Our target is an ester cyclase from Haloarculaceae, a family of salt-loving archaea.

Here is its sequence: MPEVTAEVENLIRDYERLWNEGNYAEIPTLAADSFVLHDPGYPETVRGRDAFETYLRELREGFPDFHVEIEDMATSGGTVMAKWTMTGTHEGEFAEIPPTGNSVELEGMDTVEIADGTVQEHRIYYDSRALFEQVGLTDE

Against it we have a helical minibinder of 82 residues, which starts as: PREAHRIIRRTERVIAQVADPSDRRFARLLLEVIARAAFARYDAGEATEAQLEKRMRNAHSLVSRLVAQYQRQQRARDRRNN

The site on the target is mostly loops. One runs from D39 to E44, another from E93 to P98, and both carry acidic residues. The site also includes a helical stretch bearing R129 and F132, followed by L137. The binder meets this surface with its second and third helices.

The structures are predicted, and every verdict on binding comes from scoring their interfaces, with nothing measured. Each trial makes substitutions in the template, meaning the best binder so far, and is compared with it.

## Trial 1: position 34

We begin with I to Y at position 34, where the isoleucine on helix 2 rests against the target's E96. Predicted binding is much weaker. The complex no longer has a reliable model, so we can only infer that the large ring fits poorly beside this loop.

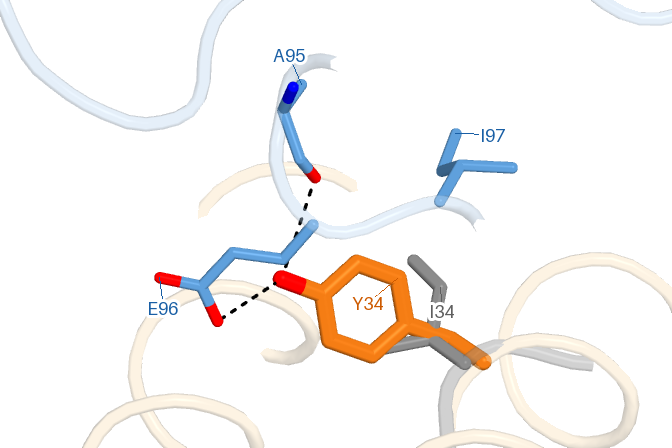
I to Y at 34 near the target's A95, E96 and I97, with the old side chain gray, the new one orange and target residues blue. Throughout, dashed lines are the polar contacts of just the one model drawn; the description keeps to bonds found in a majority of the models.

## Trial 2: position 65

Next is R to K at position 65, on helix 3. The arginine hydrogen-bonds to the backbone of the target's D39 and Y42. This variant scores above the template and replaces it. Lysine keeps both bonds and adds packing against the target's P40. Its slimmer tip probably fits the loop more easily, while still offering a positive charge to the backbone oxygens.

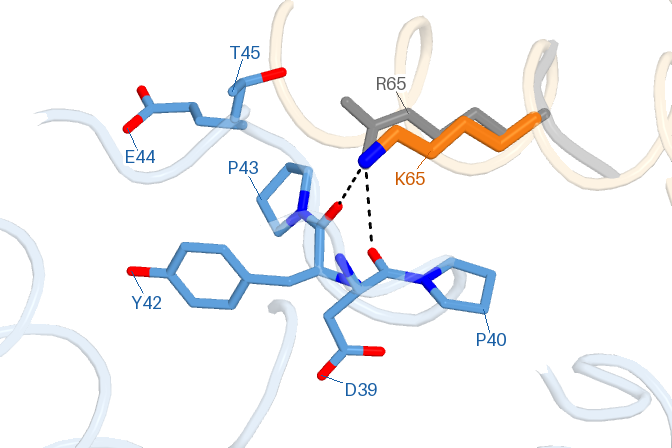
R to K at 65, with the target's D39, P40 and Y42.

## Trial 3: positions 55 and 65

Now take R to Q at position 55 with K to F at position 65. The arginine forms salt bridges with the target's E93 and E96, and the lysine holds the D39 to Y42 backbone. The predicted effect is strongly negative, and the binder's placement becomes uncertain. Phenylalanine cannot donate the lysine's hydrogen bonds, which is a plausible cause, though we cannot separate the two changes.

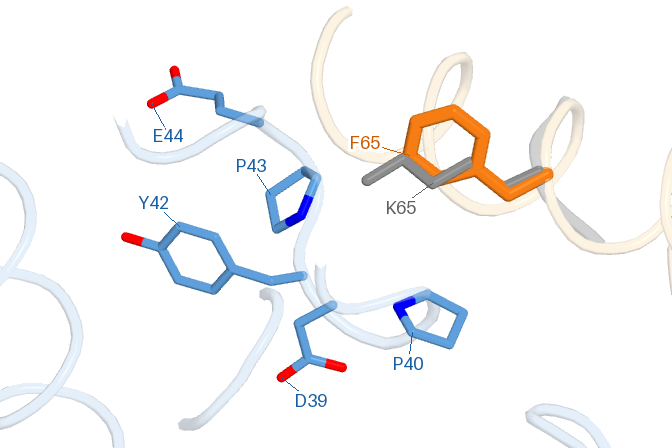
K to F at 65, beside the target's D39, P40 and Y42.

## Trial 4: positions 23 and 30

On helix 2, we have D to V at position 23 and L to N at position 30. The aspartate pairs with the target's R129, while the leucine lies against its F132 and L137. Predicted affinity is far lower, with no convincing pose. One substitution removes a charge partner and the other puts a polar amide on a hydrophobic patch, so either could be responsible.

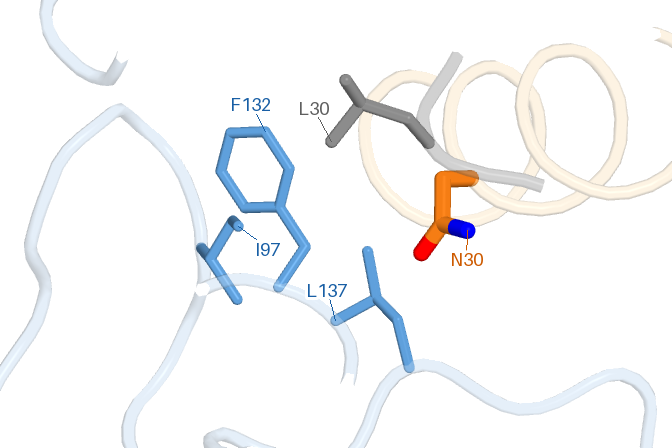
L to N at 30, overlaid on the template's pose near the target's I97, F132 and L137.

## Trial 5: positions 34 and 41

Here it is I to E at position 34 and R to S at position 41. The isoleucine touches the target's E96, and the arginine makes a salt bridge with its E93. The pair is predicted to be very damaging. The binder adopts another pose, where E34 hydrogen-bonds to the target's S76 and S41 has no lasting partner. Adding a negative charge and removing a positive one probably suits the acidic loop poorly.

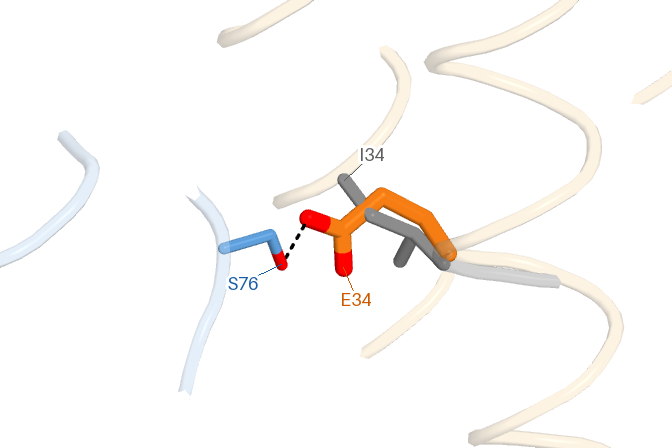
I to E at 34, with the target's S76 and the template overlaid on the variant's pose.

## Trial 6: positions 29 and 62

Consider L to E at position 29 and L to W at position 62. The first leucine covers the target's L137 and T138, and the second nestles among its G41, Y42, P43 and A95. The variant scores far below the template and yields no trustworthy complex. Tryptophan may be too large for that niche, or glutamate may be unwelcome against a leucine.

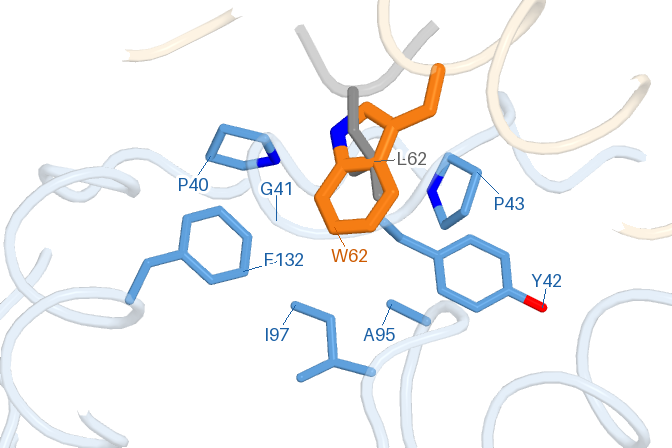
L to W at 62, among the target's G41, Y42, P43 and A95.

## Trial 7: position 58

What about N to Y at position 58? The asparagine touches the target's P43 and E96 and hydrogen-bonds to the glutamate. Predicted binding is a great deal weaker, and the pose is unresolved. A compact amide can bridge the two loops, whereas tyrosine probably crowds them.

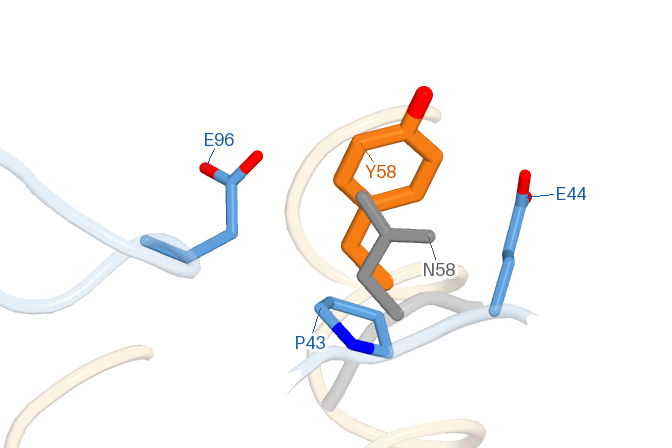
N to Y at 58, with the target's P43, E44 and E96.

## Trial 8: positions 54 and 65

Two lysines change, K to I at position 54 and K to A at position 65. The first pairs with the target's E44, and the second bonds to the backbone of the same loop. The predicted effect is negative, and large. I54 makes no consistent contact, and A65 merely grazes the target's P40. Losing both polar anchors on this loop is the likely reason.

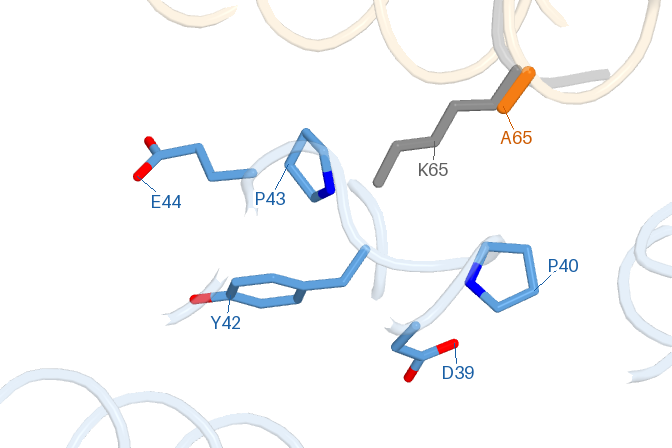
K to A at 65, facing the target's D39, P40 and Y42.

## Trial 9: positions 29 and 66

We move to L to A at position 29 and L to R at position 66. These leucines lie against the target's L137 and T138, and its R129, respectively. This design scores below the template. R66 still touches R129 and gains a salt bridge with the target's D127. But A29 hardly reaches T138, and the binder's Q69 loses its bond to the target's S128 backbone. The new bridge apparently fails to cover those losses.

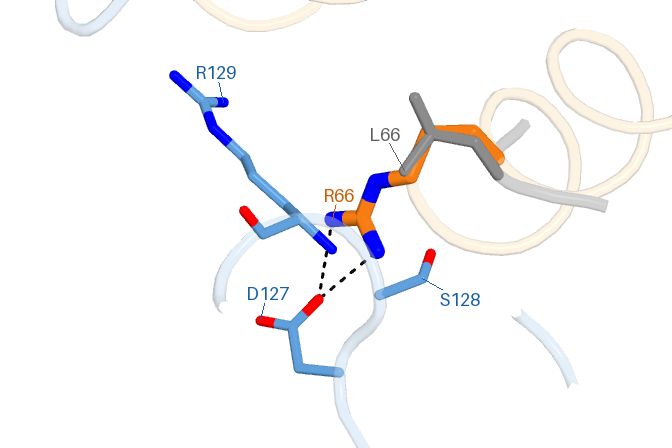
L to R at 66, with the target's D127, S128 and R129.

## Trial 10: positions 22 and 37

This trial combines S to T at position 22 with A to L at position 37. The serine only brushes the target's R129, and the alanine sits against its P98. Together they are predicted to be severely damaging, leaving no dependable pose. Leucine may need more room than the proline allows, but threonine's added branch could also matter.

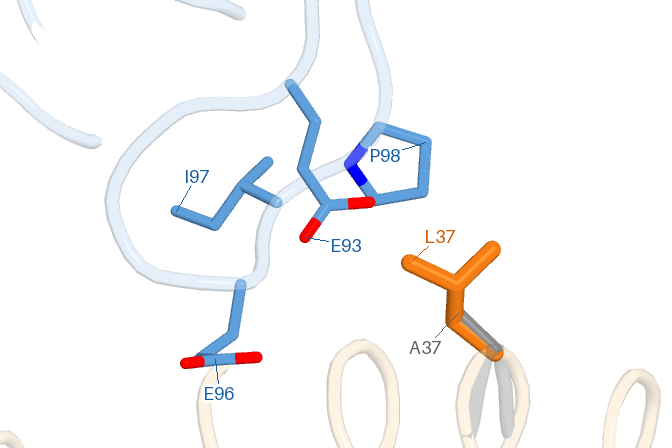
A to L at 37, overlaid on the template's pose near the target's E96, I97 and P98.

## Trial 11: position 22

Now S to I at position 22, on its own, again replacing that faint contact with the target's R129. Predicted affinity is much lower, and the binder cannot be placed with confidence. So light a contact does not explain so large a drop. Perhaps a branched, hydrophobic side chain is a poor match for these charged surroundings.

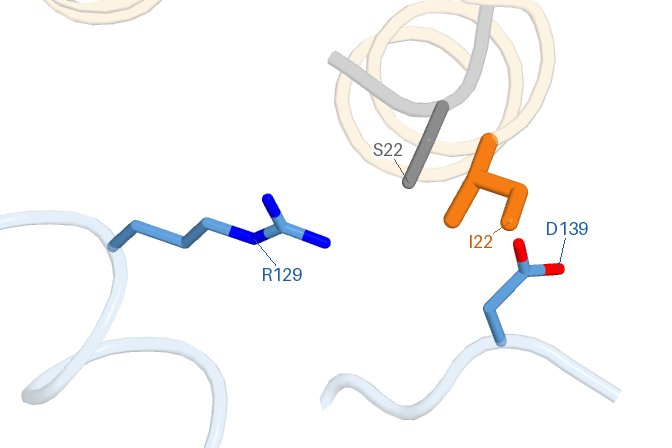
S to I at 22, near the target's R129 and D139.

## Trial 12: positions 22 and 70

Take S to D at position 22 and Y to F at position 70. The serine is at the fringe of the target's R129, and the tyrosine leans on that same arginine. The predicted effect is positive, and both substitutions enter the template.

D22 forms a salt bridge with R129, despite coming close to the target's like-charged D139, and F70 keeps the ring contact. The binder's Q69 also trades a bond to the target's Y126 backbone for one to D127. The added bridge is an attractive explanation, although neither substitution is tested alone.

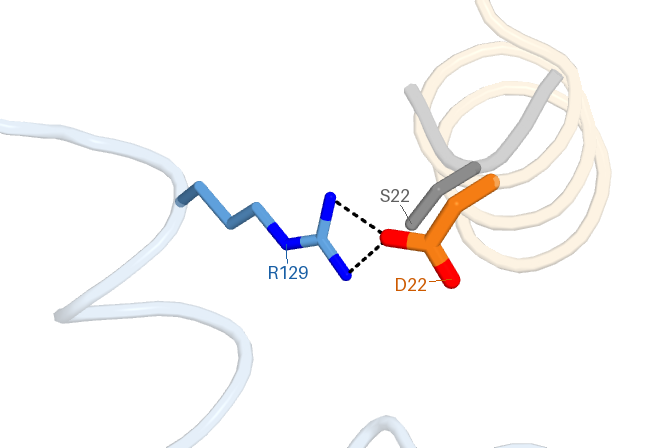
S to D at 22, with the target's R129.

## Trial 13: positions 26 and 62

Next come F to W at position 26 and L to W at position 62. The phenylalanine spans the target's R129, F132, E133 and L137, and the leucine fills the niche by Y42 and A95. The result scores well below the template, without a credible pose. Both positions already have several close neighbours, so extra bulk at either may disrupt the fit.

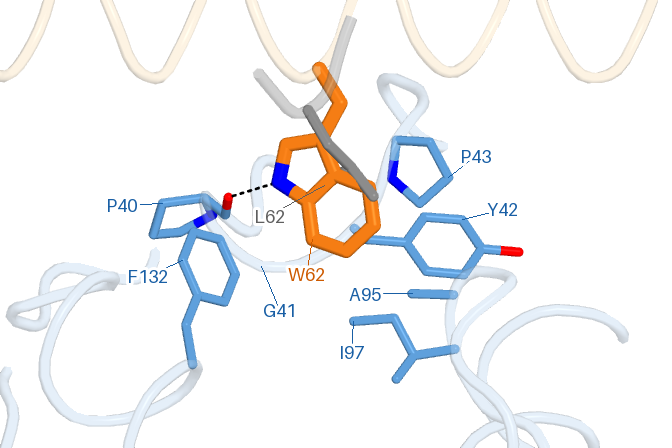
L to W at 62, surrounded by the target's Y42, P43, A95 and F132.

## Trial 14: positions 58 and 65

Here we combine N to Y at position 58 with K to F at position 65. The asparagine bonds to the target's E96, and the lysine to the backbone of its D39 and Y42. Once again predicted binding is far weaker, and no pose stands out. Tyrosine at 58 had that effect alone, so we learn little about the phenylalanine.

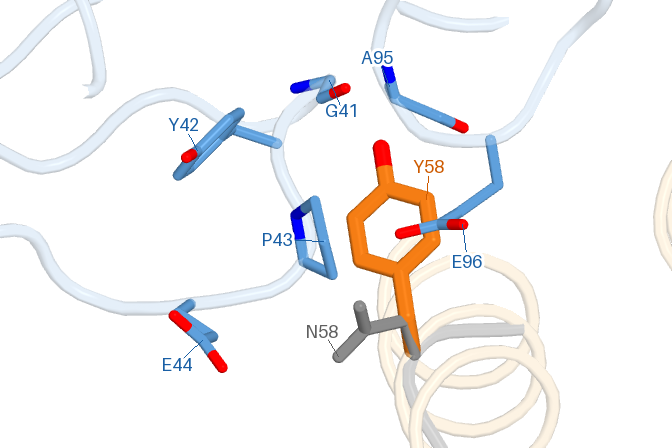
N to Y at 58, overlaid on the template's pose by the target's P43, A95 and E96.

## Trial 15: positions 55 and 71

We turn to R to S at position 55 and Q to E at position 71. The arginine bridges the target's E93 and E96, while the glutamine has no regular contact. The pair is predicted to be advantageous and becomes the template.

S55 hydrogen-bonds to E96, E71 still has no steady partner, and the binder's I34 loses a contact with the target's I97. These contacts do not account for the gain. They do suggest that the arginine's salt bridges are dispensable.

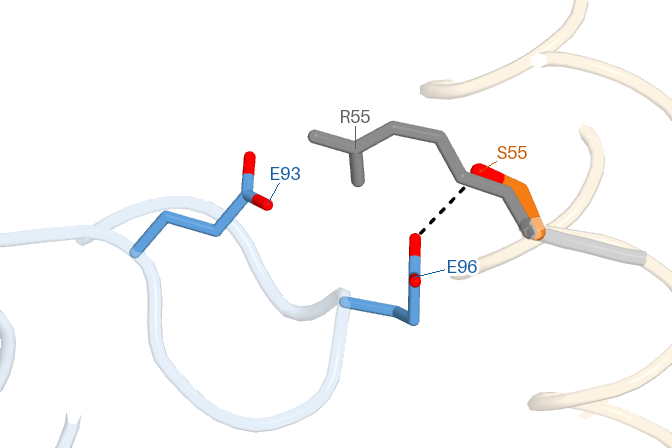
R to S at 55, with the target's E93 and E96.

## Trial 16: positions 25 and 62

Now we have R to S at position 25 and L to K at position 62. The arginine pairs with the target's D139, and the leucine occupies its niche beside Y42 and P43. Predicted affinity is sharply lower, with no settled placement. Burying a lysine's charge is probably costly, though the missing salt bridge may contribute.

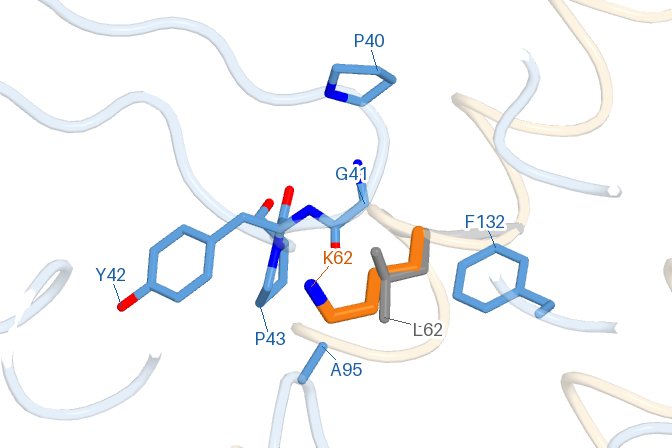
L to K at 62, overlaid on the template's pose among the target's Y42, P43, A95 and F132.

## Trial 17: positions 22 and 55

Consider D to S at position 22 and S to E at position 55. The aspartate pairs with the target's R129, and the serine bonds to its E96. The predicted effect is negative. The binder shifts to a different pose, with S22 lacking a stable contact and E55 just skimming the target's R123 and Y125. The lost bridge and repulsion from the acidic loop may both play a part.

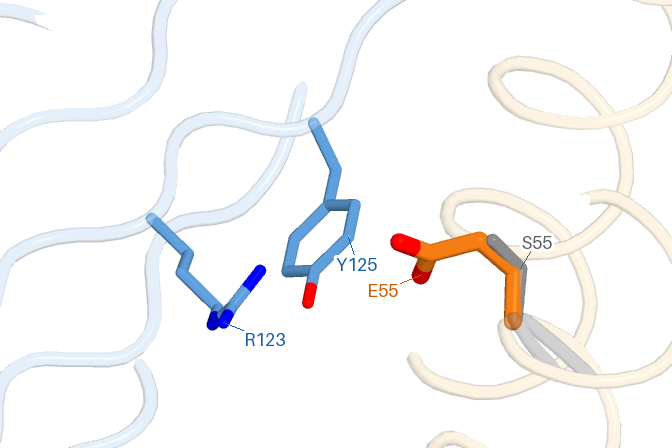
S to E at 55, with the target's R123 and Y125 and the template overlaid on the variant's pose.

## What the target wants

The best design is the template from trial 15: PREAHRIIRRTERVIAQVADPDDRRFARLLLEVIARAAFARYDAGEATEAQLEKSMRNAHSLVSKLVAQFERQQRARDRRNN

It carries S to D at 22, R to S at 55, R to K at 65, Y to F at 70 and Q to E at 71. It scores far above the starting design, and its interface is predicted with confidence.

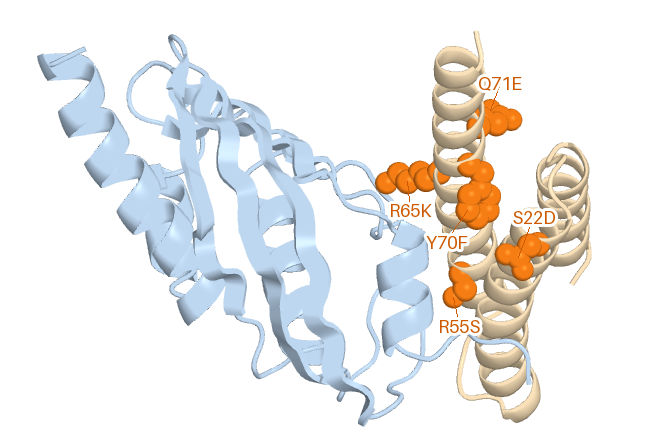
The whole complex, with the target pale blue, the binder pale orange and side chains that differ from the start as orange spheres.

The predictions favor keeping the binder's hydrophobic contacts at their present size: F26, L29, L30 and V33 over the target's F132 and L137 patch, I34 and A37 against the E96 to P98 stretch, and L62 between the loops.

Around these, they favor matched polar groups. The target's R129 takes the binder's D22 and D23, with L66 and F70 alongside, and Q69 bonds to the target's D127 and S128. The binder's R25, R41 and K54 meet the target's D139, E93 and E44. Lysine at 65 serves the loop backbone, while compact S55 and N58 bond to the target's E96.

The clearest things to avoid, each predicted to be damaging alone, are tyrosine at 34 or 58 and isoleucine at 22. Paired substitutions also warn, less directly, against bulk at 26, 37 or 62, polar groups on the hydrophobic contacts, losing the hydrogen bonds at 65, and acids facing the target's E93 and E96.